Engineer: The target is an archaeal cobalamin-binding protein: MNIKGPNRMDLKQLVDILLDFGGKKILNYCEEELKKGTSPYKIFTDLSEGLEEIGRKYESGRYFTSDLIVSGSNMKKAVENLRPLFKQETGQVKGKVLIGTVQGDVHDIGKIIFSMMLQSKGFEVIDLGVDVNSNTFIEGIEKFHPDILAMSTLLTSTQSNMEEVIEALEKASLRDKVKIIVGGRPVDKKFAATIGADAYGKDAVEGVRECLSLLNGV

The starting minibinder is: QTRLEMLLRMADSFLELFRKAGIPGPPDGSSDPDDDFPFFSDEDLREIALALYRAFVDEIRKFIEAFQ

Computed backbone of the complex, before any changes:
């Protein structure tokens, strides 16, 4: 039998679309499927199957990190392109975390990993970036009303800036509005307690566990 | 606020991690005092990258299920 079923996009074609540098193929795919009357819903279903295949090939060693980057970037473009076609929905989140690297420090790899692990556990994360001063943390709390403030640093010289943020929150009468977790290499449990933080994250995994515990009132 | 916004933020965080970290990074004993890398070996970062990629895909599926 030489005839493919109409309307079926095979897994190889989906992977090719997702791995196209620059994202022209995925945008064309979305446009053409919408012209056919395919729901944006089904477009996401099919593309997610392609993403799973790319993940399997990465896990097996056949694909590389660049394949995850390209396919993630292309899927983000597809989500942005189709976004106006979805109904507004109300997402349920476990909690909201405002995170930043304290002033004087620009290290953010551990913070980004921690943020992604929080997101995978159902937290909304607002990342203020690096070199974040006390006023910016205060403004973030006032704007976003997070359940948790997370502060990170990798430098001994800047860990005192975590204390300055906590003191500024006290002066602004915001300390009781938020739970505070601190982390990073120079930070330990004793320092966290000394500056008045509510929790200490030894690493990203323990940090997520502590955030879950903070929401439960421990 | 919305599940779609959370999905886009996860995608942004995922892509930023790869851009900044240069994953996979080489194993070595020559790492600088930039301690973010000592928390995670190259093998750990590879596993984390896959796990986060799959979490991103899983959120897409949850989003789809919410409209079924």
């Amino acid at each position: 039998m030489n005839i493919k079923g109409p309307n079926r996009m095979d897994l190889k074609q989906l992977v090719d679309i997702l791995l196209d540098f620059g994202g022209k193929k995925i945008l064309n795919y979305c446009e053409e499927e919408l012209k056919k009357g395919t729901s944006p819903y089904k477009i996401f279903t099919d593309l997610s199957e392609g993403l799973e295949e790319i993940g399997r090939k990465y896990e097996s060693g056949r694909y590389f990190t660049s394949d995850l980057i390209v396919s993630g970037s292309n899927m983000k473009k597809a989500v942005e392109n189709l976004r106006p076609l979805f109904k507004q929905e109300t997402g349920q989140v476990k909690g909201k975390v405002l995170i930043g690297t304290v002033q004087g420090d620009v290290h953010d790899i551990g913070k980004i990993i921690f943020s992604m692990m929080l997101q995978s556990k159902g937290f909304e994360v607002i990342d203020l970036g690096v070199d974040v001063n006390s006023n910016t943390f205060i403004e973030g709390i006032e704007k976003f009303h997070p359940d948790i403030l997370a502060m990170s640093t990798l430098l001994t010289s800047t860990q005192s800036n975590m204390e300055e943020v906590i003191e500024a929150l006290e002066k602004a009468s915001l300390r009781d509005k938020v739970k505070i977790i601190v982390g990073g290499r120079p930070v330990d449990k004793k320092f966290a307690a000394t500056i008045g933080a509510d929790a200490y994250g030894k690493d990203a995994v323990e940090g997520v566990r502590e955030c879950l515990s903070l929401l439960n009132g421990v | 606020q919305t599940r779609l916004e959370m999905l886009l933020r996860m995608a942004d965080s995922f892509l930023e991690l790869f851009r900044k970290a240069g994953i996979p990074g080489p194993p070595d004993g020559s790492s600088d005092p930039d301690d973010d890398f000592p928390f995670f070996s190259d093998e750990d970062l590879r596993e984390i990258a896959l796990a986060l990629y799959r979490a991103f895909v899983d959120e897409i599926r949850k989003f789809i299920e919410a409209f079924q």

Analyst: All structures and binding changes here are computed predictions, not laboratory measurements.

Engineer: What does aspartate in place of the binder's Glu5 do to binding?

Analyst: It strengthens predicted binding and becomes the baseline. Either side chain, in the first helix, forms a salt bridge with the target's Arg83. The shorter one may hold it with less flexibility, though new packing also appears elsewhere, including against the target's His107 and Leu154.

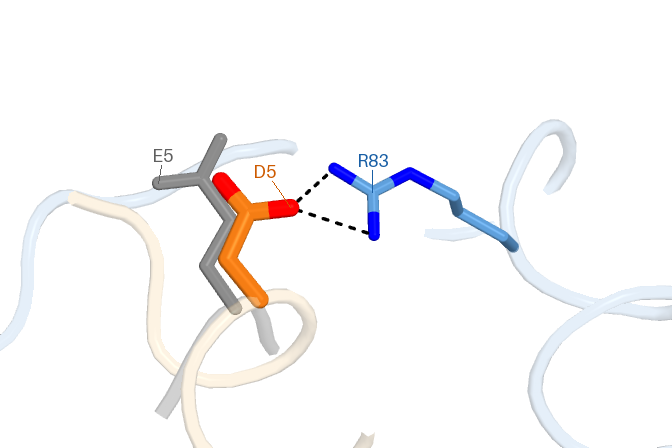
Aspartate in place of Glu5 beside Arg83, with old side chains gray, new ones orange and target residues blue. Only one of the repeated predictions is pictured each time, with dashes for its possible hydrogen bonds; the text follows the consensus of the predictions, so the two can differ.

Engineer: True or false: arginine in place of Ser13, valine in place of Phe14, and glutamates in place of Asp34 and Asp36 strengthen binding.

Analyst: False; predicted binding is far weaker. In the baseline, Ser13 and Phe14 pack on the target's Met116, and the loop aspartates reach its His107, Leu155 and Ile109. The variant has no reliable placement, so its contacts can't identify a culprit.

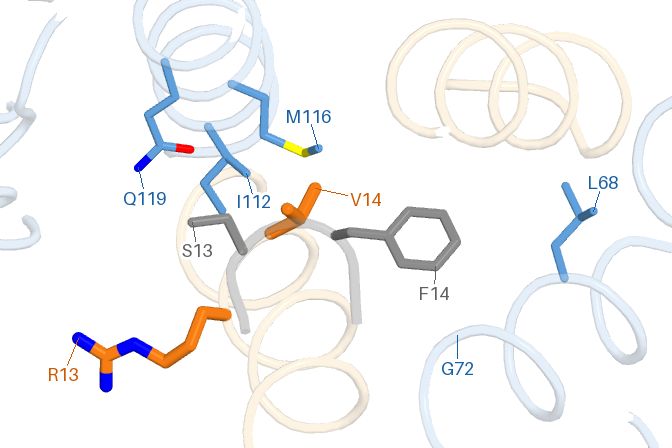
Arginine and valine in place of Ser13 and Phe14, overlaid on the earlier pose near Leu68 and Met116.

Engineer: What do lysine in place of Ser13 and alanine in place of Pro33 do to affinity?

Analyst: They lower predicted affinity. The lysine gives up the target's Met116 for its Ile112, Ser115 and a salt bridge with Asp127. Loop position 33 makes no lasting contact either way. Long, positive side chains may suit position 13 poorly, though neither is tried alone.

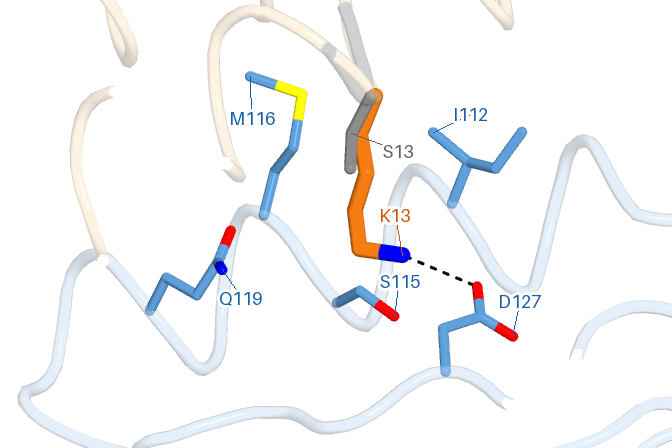
Lysine in place of Ser13, with Ile112, Ser115, Met116 and Asp127.

Engineer: What about phenylalanine in place of Leu8 and asparagine in place of Phe67?

Analyst: Predicted binding weakens. The binder shifts, and the new ring loses leucine's packing on the target's Val79 and Glu80. Asn67, ending the second helix, keeps the target's Tyr41 but loses Lys87 and Glu89. Either mutation could be responsible.

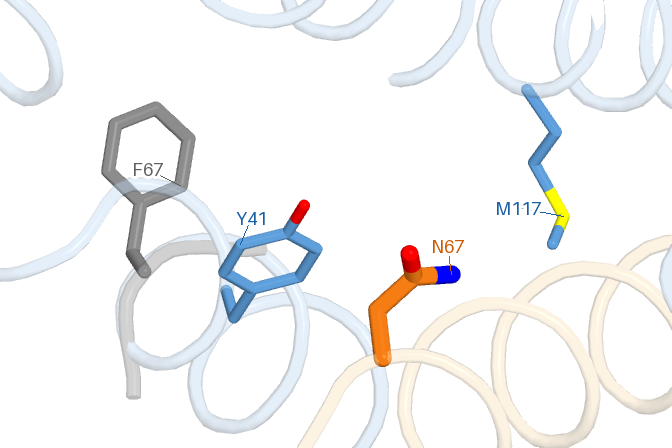
Asparagine in place of Phe67 near Tyr41, with the old binder overlaid on the new pose.

Engineer: True or false: proline in place of Arg3 and glutamine in place of Arg9 strengthen binding.

Analyst: True, predicted binding improves, and both are kept. Position 3, where the first helix begins and proline is often tolerated, moves from the target's Gly91 to Gln88. Position 9 trades a salt bridge with the target's Glu124 for a hydrogen bond to Gln119. The binder's Gln1 and Leu4 also gain backbone hydrogen bonds, so a better-seated chain end may contribute.

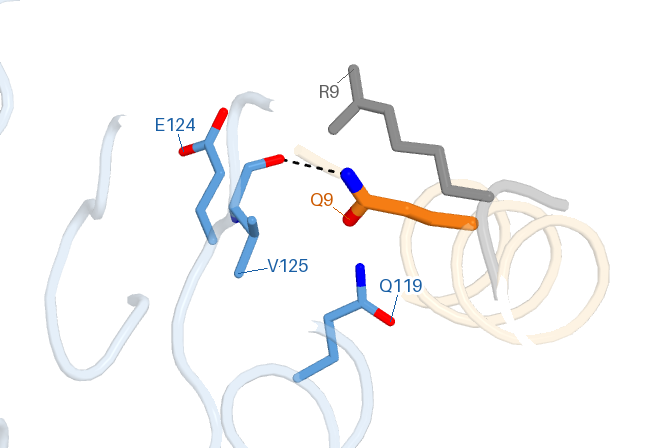
Glutamine in place of Arg9, with Gln119, Glu124 and Val125.

Engineer: What do arginine in place of Lys20 and glutamine in place of Ala55 do to affinity?

Analyst: They raise predicted affinity and join the baseline. Lys20 rests against the target's Asp108 and Ile109, whereas arginine forms a salt bridge with Asp108, its guanidinium group suiting a carboxylate. Gln55 grazes the target's Met116, Met117 and Ser120, where alanine has no stable contact. Either could help.

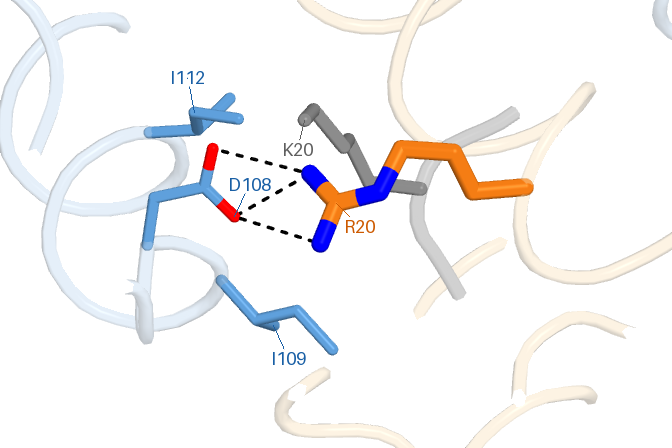
Arginine in place of Lys20, with Asp108, Ile109 and Ile112.

Engineer: What does arginine in place of Met6 do to binding?

Analyst: It weakens predicted binding. Both residues pack on the target's Gln119, but nearby the binder's Pro3 loses the target's Gln88, and Gln9 loses a hydrogen bond to the target's Val125 backbone. The charge may unsettle this end of the helix.

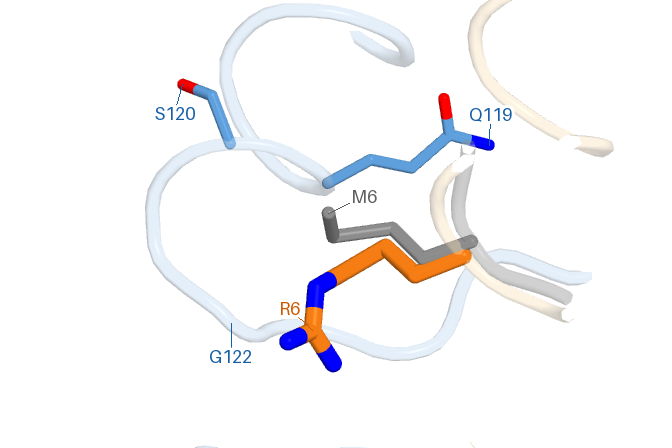
Arginine in place of Met6, with Gln119, Ser120 and Gly122.

Engineer: True or false: histidine in place of Tyr53 and isoleucine in place of Val57 strengthen binding.

Analyst: False; predicted binding gets weaker. Tyr53, in the second helix, lies against the target's Leu51, Gly55 and Leu68 and hydrogen-bonds to Ser71. The shorter histidine bonds to Leu51's backbone but loses Gly55 and Ser71. Ile57 keeps valine's contacts with the target's Leu51 and Glu52, making histidine the likelier cause.

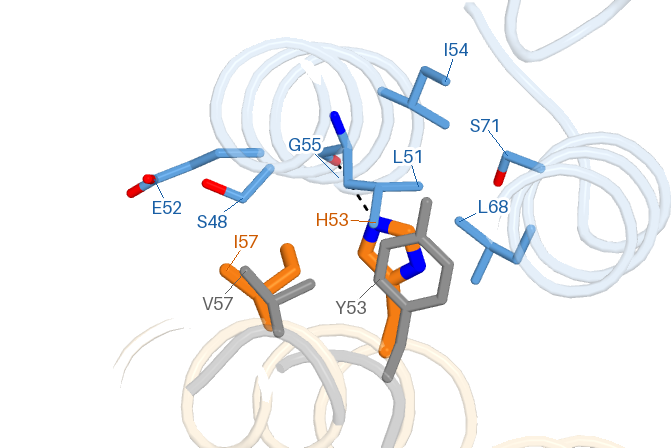
Histidine and isoleucine in place of Tyr53 and Val57 near Leu51, Glu52 and Ser71, with the old binder overlaid on the new pose.

Engineer: What happens to affinity with arginine in place of Pro24, glycine in place of Pro38, isoleucine in place of Val57 and threonine in place of Phe67?

Analyst: Predicted affinity rises, and all four carry forward. Loop positions 24 and 38 make no persistent contact before or after. Ile57 keeps the target's Leu51 but not Glu52. Thr67 still packs on the target's Tyr41 and adds a hydrogen bond through its own backbone. No single mutation can take the credit.

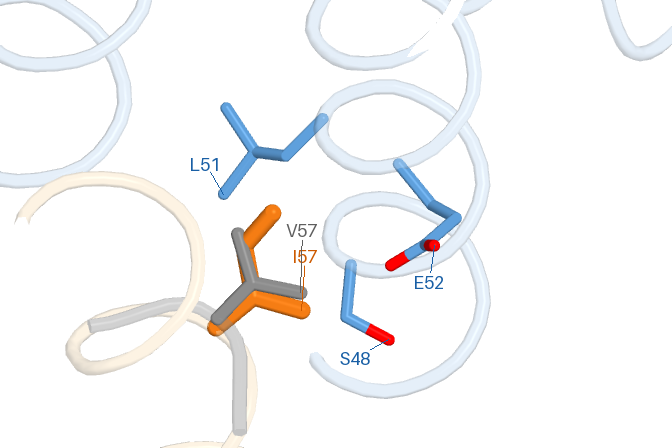
Isoleucine in place of Val57, with Ser48, Leu51 and Glu52.

Engineer: What do valines in place of Phe14 and Ile60 do to binding?

Analyst: They sharply weaken predicted binding. Val14 loses the ring's packing on the target's Gly72 and Met116, and Val60 only brushes the target's Met75, which isoleucine packs against. Both smaller side chains probably leave hydrophobic space unfilled.

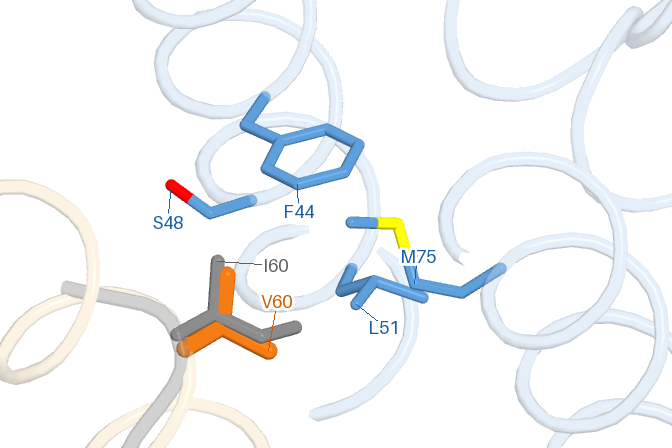
Valine in place of Ile60, with Phe44, Ser48, Leu51 and Met75.

Engineer: True or false: valine in place of Arg19, asparagine in place of Arg20, serine in place of Ile57 and valine in place of Thr67 strengthen binding.

Analyst: False; predicted binding falls steeply. The original residues contact the target's Ile69, Asp108, Leu51 and Tyr41, respectively. The variant finds no dependable position, though removing a salt-bridging charge and putting polar serine against a leucine are plausible costs.

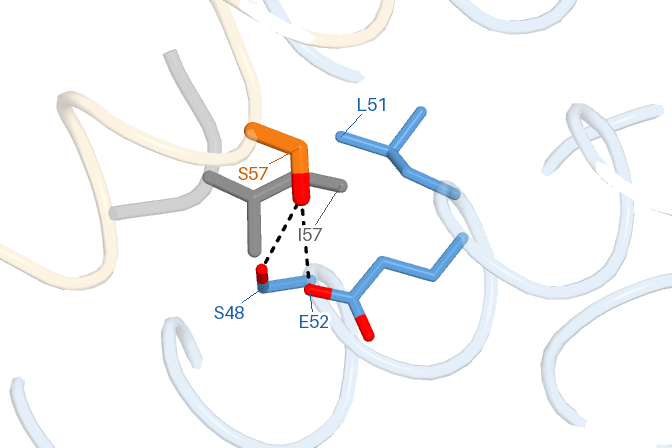
Serine in place of Ile57, with Ser48, Leu51 and Glu52.

Engineer: What does isoleucine in place of Ala11 do to affinity?

Analyst: It greatly lowers predicted affinity. Both pack on the target's Lys76, but farther along the helix the binder's Phe14, Phe18 and Arg19 lose the target's Gly72, Leu68 and Ile69, respectively. The branched side chain probably crowds a spot where the helices lie close.

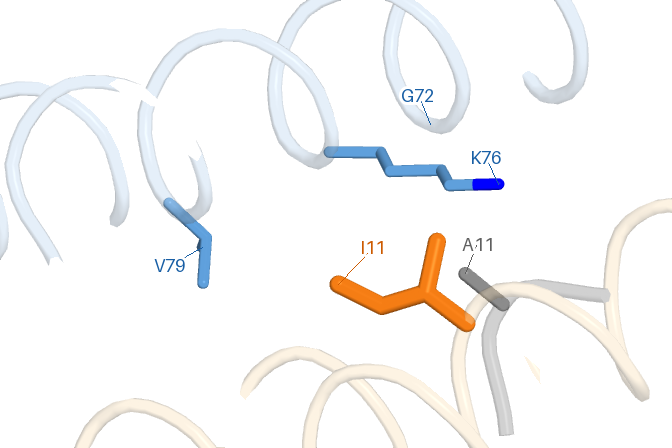
Isoleucine in place of Ala11, with Gly72, Lys76 and Val79.

Engineer: How does binding respond to glutamate in place of Asp12, leucine in place of Phe18, serine in place of Asp35 and leucine in place of Phe56?

Analyst: Predicted binding is much weaker. Glu12 keeps the salt bridge to the target's Lys76, Leu18 keeps its Thr65, Leu68 and Ile69, and position 35 still skims its His107. Leu56 loses the ring's packing on the target's Met75, a possible but unisolated cause.

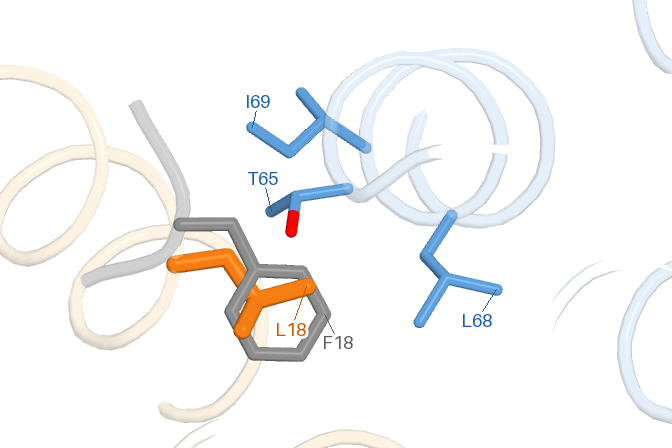
Leucine in place of Phe18, with Thr65, Leu68 and Ile69.

Engineer: True or false: histidine in place of Tyr53 and valine in place of Ile60 strengthen binding.

Analyst: False; predicted binding drops substantially. Histidine again loses the target's Gly55 and Ser71. Val60 still packs on the target's Met75, so its contacts reveal little about its share.

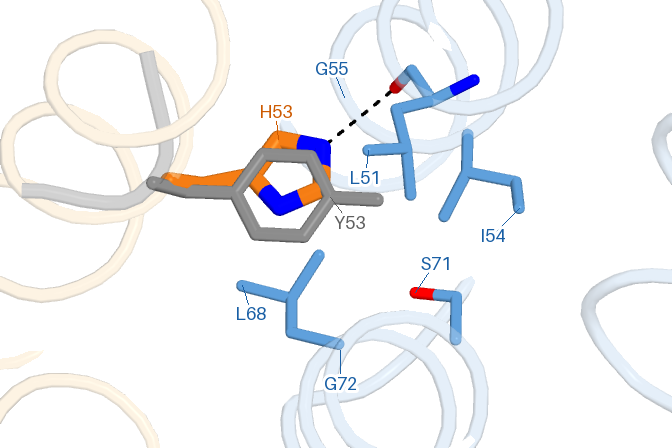
Histidine in place of Tyr53, with Leu51, Gly55, Leu68 and Ser71.

Engineer: What do alanine in place of Phe40 and valine in place of Ile60 do to affinity?

Analyst: They lower predicted affinity considerably. Ala40 loses the ring's packing on the target's Ile109, and the binder's Asp36 loses a hydrogen bond to the target's Asp108 backbone, suggesting a looser loop. Val60 retains the target's Met75. Every variant carrying it fares far worse, though it never appears alone.

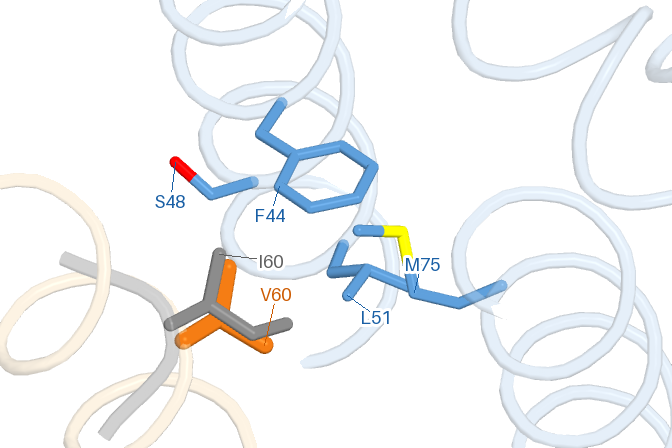
Valine in place of Ile60, with Phe44, Ser48, Leu51 and Met75.

Engineer: Which design is best overall?

Analyst: The ninth trial's, with a confidently modelled interface and far stronger predicted binding than the start: QTPLDMLLQMADSFLELFRRAGIRGPPDGSSDPDDDFGFFSDEDLREIALALYRQFIDEIRKFIEATQ

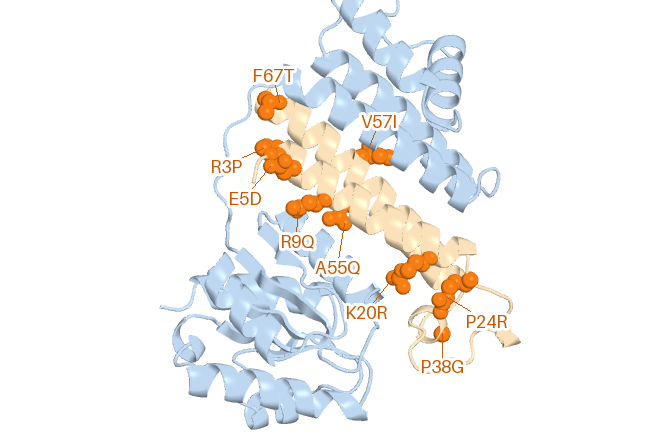
The final complex, with the target pale blue, the binder pale orange and side chains differing from the start as orange spheres.

Engineer: What does this target want from a binder?

Analyst: The predictions favor large hydrophobic side chains: binder Phe14 on the target's Gly72 and Met116, Phe40 on its Ile109, Phe56 and Ile60 on its Met75, and Tyr53 against its Leu51 with a hydrogen bond to Ser71. Around them, binder Asp5, Asp12 and Arg20 complement the target's Arg83, Lys76 and Asp108.

They favor keeping binder position 11 small and position 6 uncharged, the preferences most directly tested. Less certainly, since those mutations come in groups, they argue against long, positive side chains at 13 and against shrinking the hydrophobic residues at 14, 40, 53, 56 and 60.